# A Minibinder Against a DUF427 Domain-Containing Protein

A proline, flanked by a cysteine and a phenylalanine, sits in a loop of the target, a DUF427 domain-containing protein. Its ring offers a nonpolar surface within a site that also includes several tyrosines and the target's N-terminal stretch.

Target sequence: MTDRPVLQPTAAHPITIEPTGRRVTVRINGEVVAQTDTALTLQESTYPAVQYIPLADVVAPLTRSDTTTYCPFKGEAHYFHVAGVDDAIWTYEEAYPAVAEITGRVAFYTDKADVIVGA

Starting minibinder, 72 residues: GLTPAELRARYDRLVAILGEEAMEYFWDADMVVAYLYNYGLIESVAEIAEARRAMRASPELQRLLSRNKPPR

Predicted starting complex, target first:
Amino acid sequence: MTDRPVLQPTAAHPITIEPTGRRVTVRINGEVVAQTDTALTLQESTYPAVQYIPLADVVAPLTRSDTTTYCPFKGEAHYFHVAGVDDAIWTYEEAYPAVAEITGRVAFYTDKADVIVGA
Amino acid sequence: GLTPAELRARYDRLVAILGEEAMEYFWDADMVVAYLYNYGLIESVAEIAEARRAMRASPELQRLLSRNKPPR
């Protein structure tokens, strides 16, 4: 059985994580589902930035999904349903060392939720 | 610069190193380039750009990419 591959961020595929420094509010169908002053912004390679929000700052009820995925940079992702939207939220419960800061945080798909970063 | 044929040869070496089951995690051109650099099959910043260009120019390699793309 071959182990799943693990990659480190490099110049070819950099990953940075910084405090967002602004309030982040997430809405689904106009209702606030999360709000935080302590989000982290993850920037990966050429991909759009991602807001990682402390799980404790999610204010809407979550239902754990059976969905899992794998990222060789970050580890295994687990999913939640929220506000009637399936798999709207992912989390890396035991993120790999290079991105350990996102452990215990959640992120939202921007085509399923309105993620607003304030001034 | 790095042609599509030269990139295919390096891709084949990557698969030989990792095994065919690892191809499940080759979601897009960025990921393939990340693997090549991590495994020393491209070694410079110039080669990163060339590999990305060669990926875009290779329908054959594009067809080998996995459709299973997890979140960022």

All structures and outcomes here are predicted, and none rests on a binding measurement. Each mutant is compared with the baseline, the best design so far, and a change is carried forward only if it improves on that design.

## 1. Tyr25Ile

In terms of predicted binding, Tyr25Ile is a step backward. Tyr25, in binder helix 2, lies against target Arg4, Pro5 and Tyr70. Isoleucine keeps Pro5 and reaches target Pro72 but gives up the other two, suggesting that a short, branched side chain fits this surface less well.

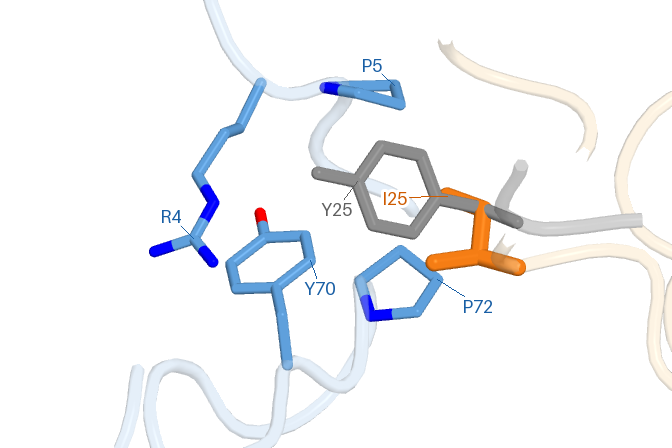
Tyr25Ile, with the old side chain in gray, the new one in orange, and target Arg4, Pro5, Tyr70 and Pro72 in blue. Each close-up shows one of several predicted models, with close polar atoms joined by dashes; the description keeps to bonds found in a majority of the models.

## 2. Tyr37Phe

The modelled grip of the Tyr37Phe mutant neither tightens nor loosens. Either ring at this helix 3 position rests on target Thr10 and Ala12, so the hydroxyl appears dispensable.

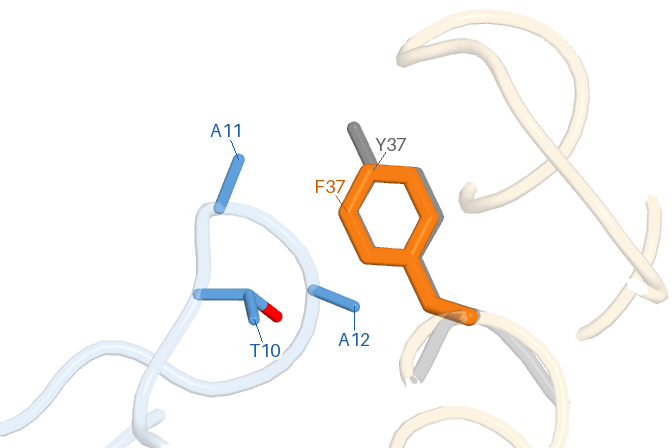
Tyr37Phe beside target Thr10, Ala11 and Ala12.

## 3. Pro71Met

The computed verdict on Pro71Met is unchanged binding. Pro71, in the binder's tail, nestles against target Tyr79, Trp90 and Tyr109, and its backbone hydrogen-bonds to Tyr92. Methionine only grazes the first three, and binder Arg72 loses its hydrogen bonds as well. These tail contacts may contribute little.

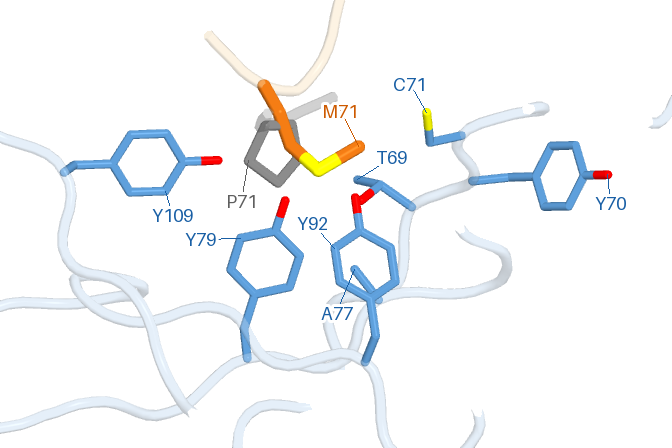
Pro71Met among target residues including Tyr79, Tyr92 and Tyr109.

## 4. Asp30Lys

Binding after Asp30Lys is expected to be about the same. Asp30, in binder helix 3, hydrogen-bonds to target Ser45 and Thr46. Lysine keeps a bond to Thr46 and leans on target Tyr47. Hydroxyls can both donate and accept hydrogen bonds, which may explain why either charge is tolerated.

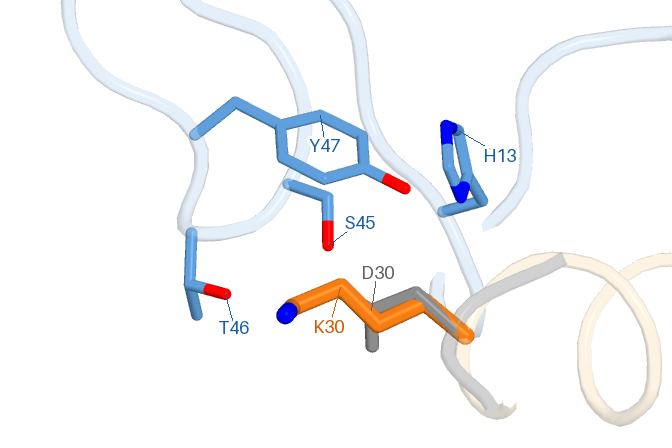
Asp30Lys with target His13, Ser45, Thr46 and Tyr47.

## 5. Ala34Thr

Against the baseline, Ala34Thr is predicted to lose on binding. Both residues touch target His13 from helix 3, but contacts shift elsewhere: although some form, binder Tyr25, Trp27 and Met31 part from target Arg4, Cys71 and Pro72, respectively. The bulkier threonine may disturb how the binder sits.

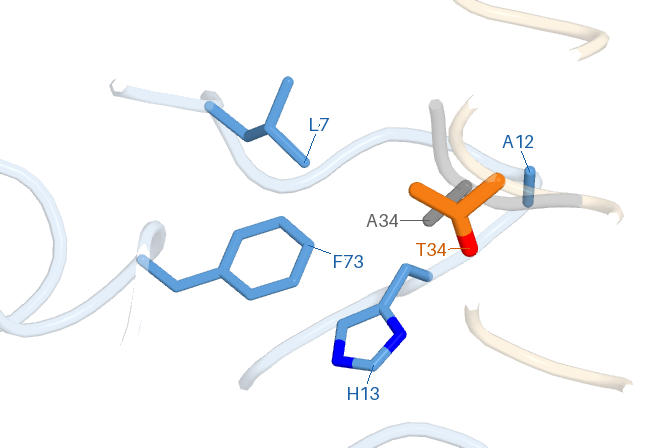
Ala34Thr with target Leu7, Ala12, His13 and Phe73.

## 6. Trp27Arg

For modelled binding, Trp27Arg is a setback. Trp27, in the loop before binder helix 3, covers target Cys71 and Pro72. Arginine trades that packing for a hydrogen bond to the backbone of target Tyr70, probably poor compensation for a broad nonpolar contact.

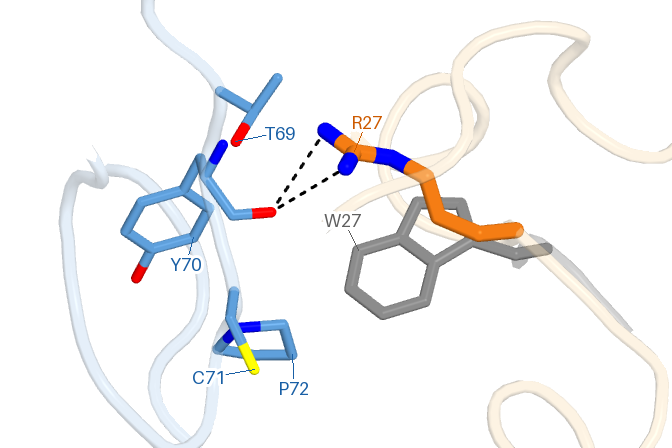
Trp27Arg beside target Thr69, Tyr70, Cys71 and Pro72.

## 7. Arg72Leu

The predicted grip of the Arg72Leu mutant holds steady. The binder's terminal arginine lies against and hydrogen-bonds to target Tyr47, while its backbone bonds to Tyr52 and Lys74. Leucine instead meets target Val50 and Trp90, with a backbone bond to Tyr92. The tail seems to find a comparable alternative arrangement.

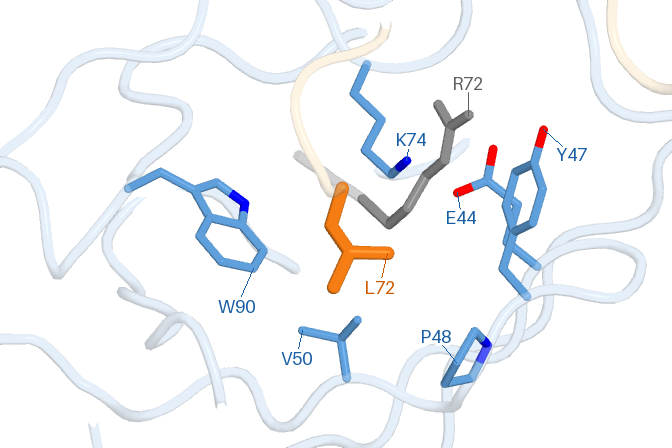
Arg72Leu among target residues including Tyr47, Val50, Lys74 and Trp90.

## 8. Glu21Asp

The verdict on Glu21Asp is no real difference in computed binding. Glu21, in binder helix 2, hydrogen-bonds to target Thr2, which the shorter aspartate scarcely reaches. A bond so near the end of the target chain may be worth little.

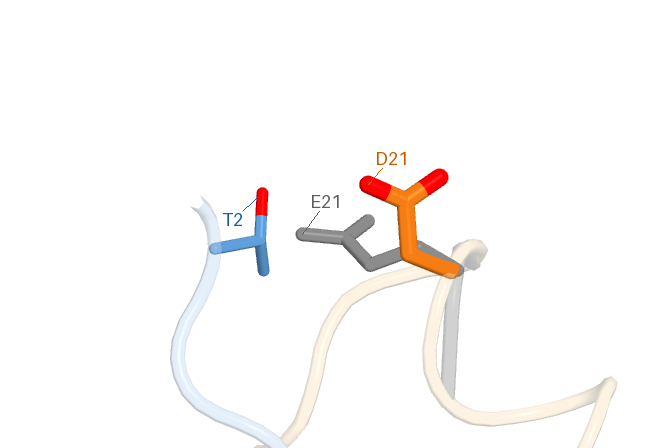
Glu21Asp near target Thr2.

## 9. Asp28Trp

Binding after Asp28Trp is predicted to be weaker. The binder's loop aspartate hydrogen-bonds to target Tyr47, whereas tryptophan merely brushes it. Binder Asp30 and Arg72 also lose their bonds to target Thr46 and Tyr47, respectively. The large ring plausibly disrupts this polar cluster without adding useful packing.

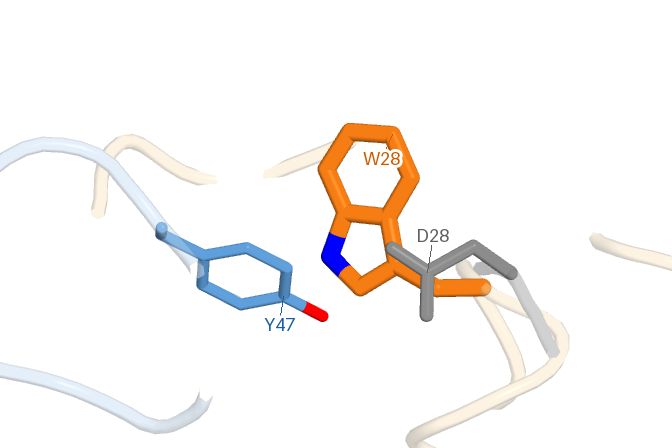
Asp28Trp near target Tyr47.

## 10. Tyr35Ile

Tyr35Ile likely ties with the baseline on modelled binding. Tyr35, in binder helix 3, rests on target Pro5 and Leu7, while isoleucine makes only glancing contact with Leu7. New packing elsewhere, including binder Tyr25 against target Pro72, may offset the loss.

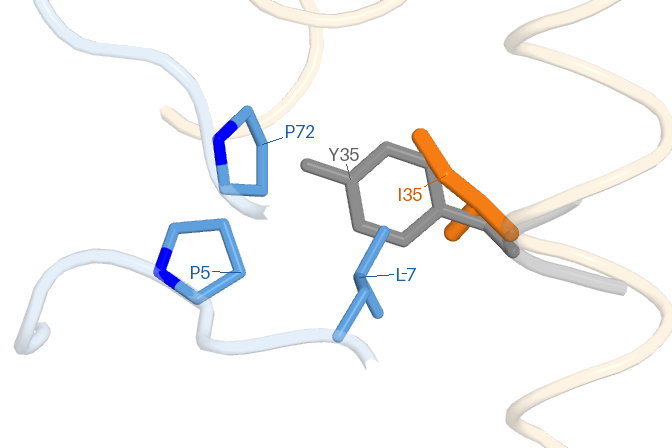
Tyr35Ile with target Pro5, Leu7 and Pro72.

## 11. Tyr25Gln

In predicted binding, Tyr25Gln is neither a gain nor a loss. Glutamine releases target Arg4 and Pro5 but stays against Tyr70. Since isoleucine loses Tyr70 and fares worse, that ring may be the more important partner for binder position 25.

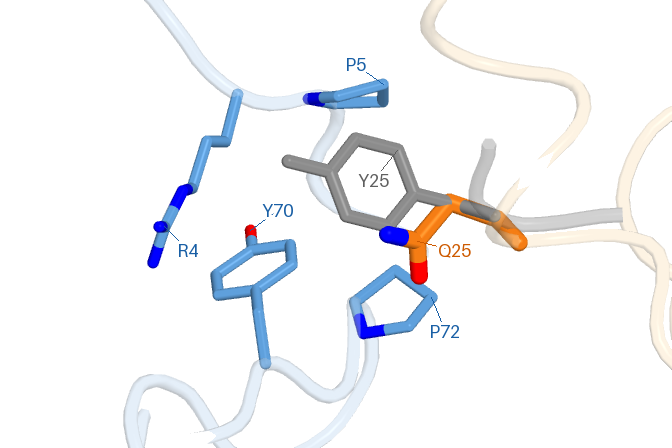
Tyr25Gln with target Arg4, Pro5, Tyr70 and Pro72.

## 12. Ala54Val

The computed grip of the Ala54Val mutant tightens greatly, and it becomes the baseline. Neither residue at this helix 4 position touches the target consistently. Elsewhere, binder Tyr25 shifts from target Arg4 to Pro72, and binder Asp28 and Asp30 settle against target Tyr47 and Ser45, while some hydrogen bonds lapse. Valine might improve the binder's internal packing, but the contacts do not explain so large a gain.

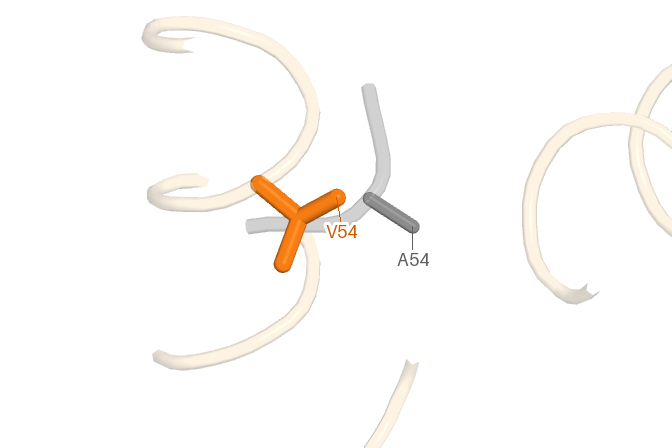
Ala54Val, with no target residue close enough to be drawn.

## 13. Met31Ile

The predicted verdict on Met31Ile is reduced binding. From helix 3, both side chains contact target Pro72 and Phe73, but in the mutant, binder Tyr25 loses Pro72. Flexible methionine may conform to this loop better than branched isoleucine does.

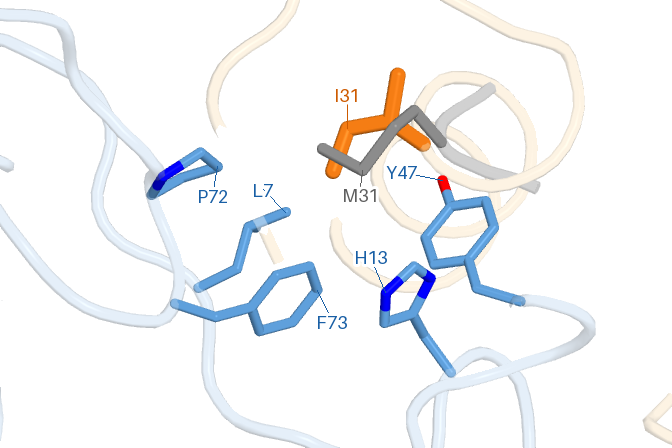
Met31Ile with target Leu7, His13, Tyr47, Pro72 and Phe73.

## 14. Tyr35Phe

Binding after Tyr35Phe is modelled as stronger, and the change joins Ala54Val. In the baseline, binder Tyr35 lies against only target Leu7. Phenylalanine also reaches Pro5 and Pro72, and binder Ala34 gains target Phe73. Without its hydroxyl, the ring probably settles more easily among these nonpolar side chains.

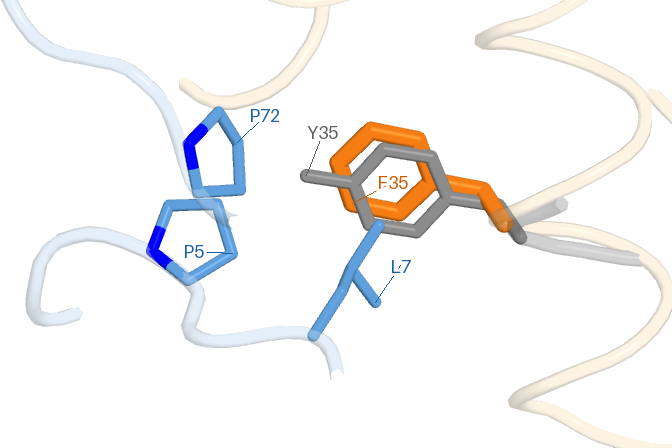
Tyr35Phe with target Pro5, Leu7 and Pro72.

## 15. Ile48Ala

Against the baseline, Ile48Ala is predicted to win on binding, and it too is retained. Ile48, in binder helix 4, presses on target Ala12. Alanine hardly reaches it, but binder Val45 now meets target Ala11. Removing bulk may let the helix sit more comfortably against this loop.

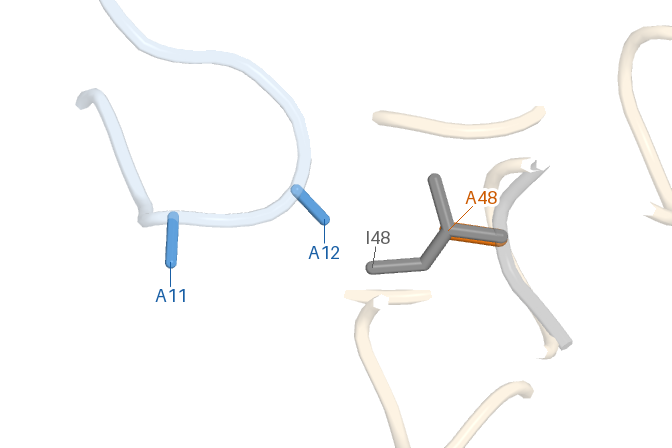
Ile48Ala beside target Ala11 and Ala12.

## 16. Trp27His

In terms of computed binding, Trp27His is neither an advance nor a retreat, so tryptophan stays. Histidine gives up target Cys71 and Pro72 and finds no lasting replacement. Lost packing alone therefore cannot readily explain the arginine result. Arginine's charge or length may matter, although the two mutants come from different baselines.

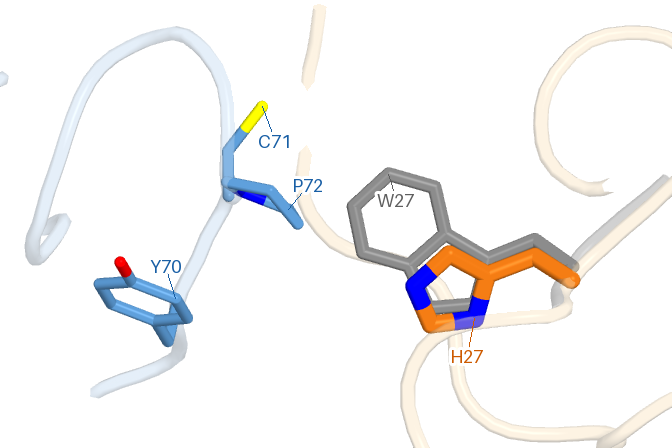
Trp27His beside target Tyr70, Cys71 and Pro72.

## What the target wants

The best design is Tyr35Phe/Ile48Ala/Ala54Val, which ranks far above the start in predicted binding and has a confidently modelled interface.

Final sequence: GLTPAELRARYDRLVAILGEEAMEYFWDADMVVAFLYNYGLIESVAEAAEARRVMRASPELQRLLSRNKPPR

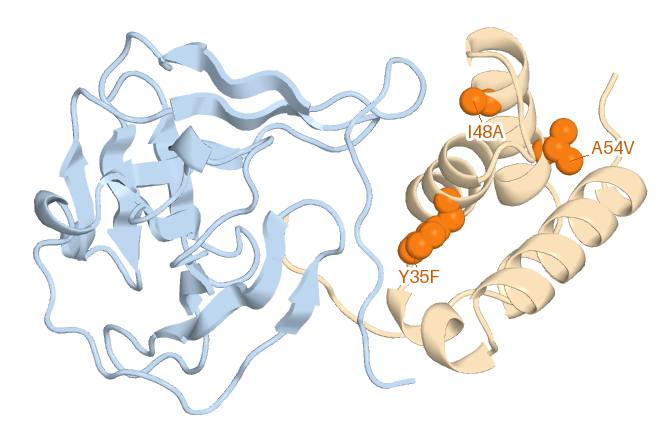
The final complex, with the target in pale blue, the binder in pale orange, and the Tyr35Phe/Ile48Ala/Ala54Val side chains as orange spheres.

The predictions favor a largely nonpolar cover over target Pro5, Leu7, Pro72 and Phe73, with phenylalanine at binder position 35 and flexible methionine at 31. Beside these, they favor a side chain at 25 that reaches target Tyr70, and tryptophan or histidine at 27. Binder Asp28 supplies a small polar partner for target Tyr47. Alanine is preferred at binder positions 34 and 48, facing the target's N-terminal loop, and valine at 54, away from direct contact. Binder positions 21, 30, 37, 71 and 72 tolerate the one replacement tried at each.

The predictions argue against isoleucine at binder position 25 or 31, threonine at 34, arginine at 27 and a bulky tryptophan at 28.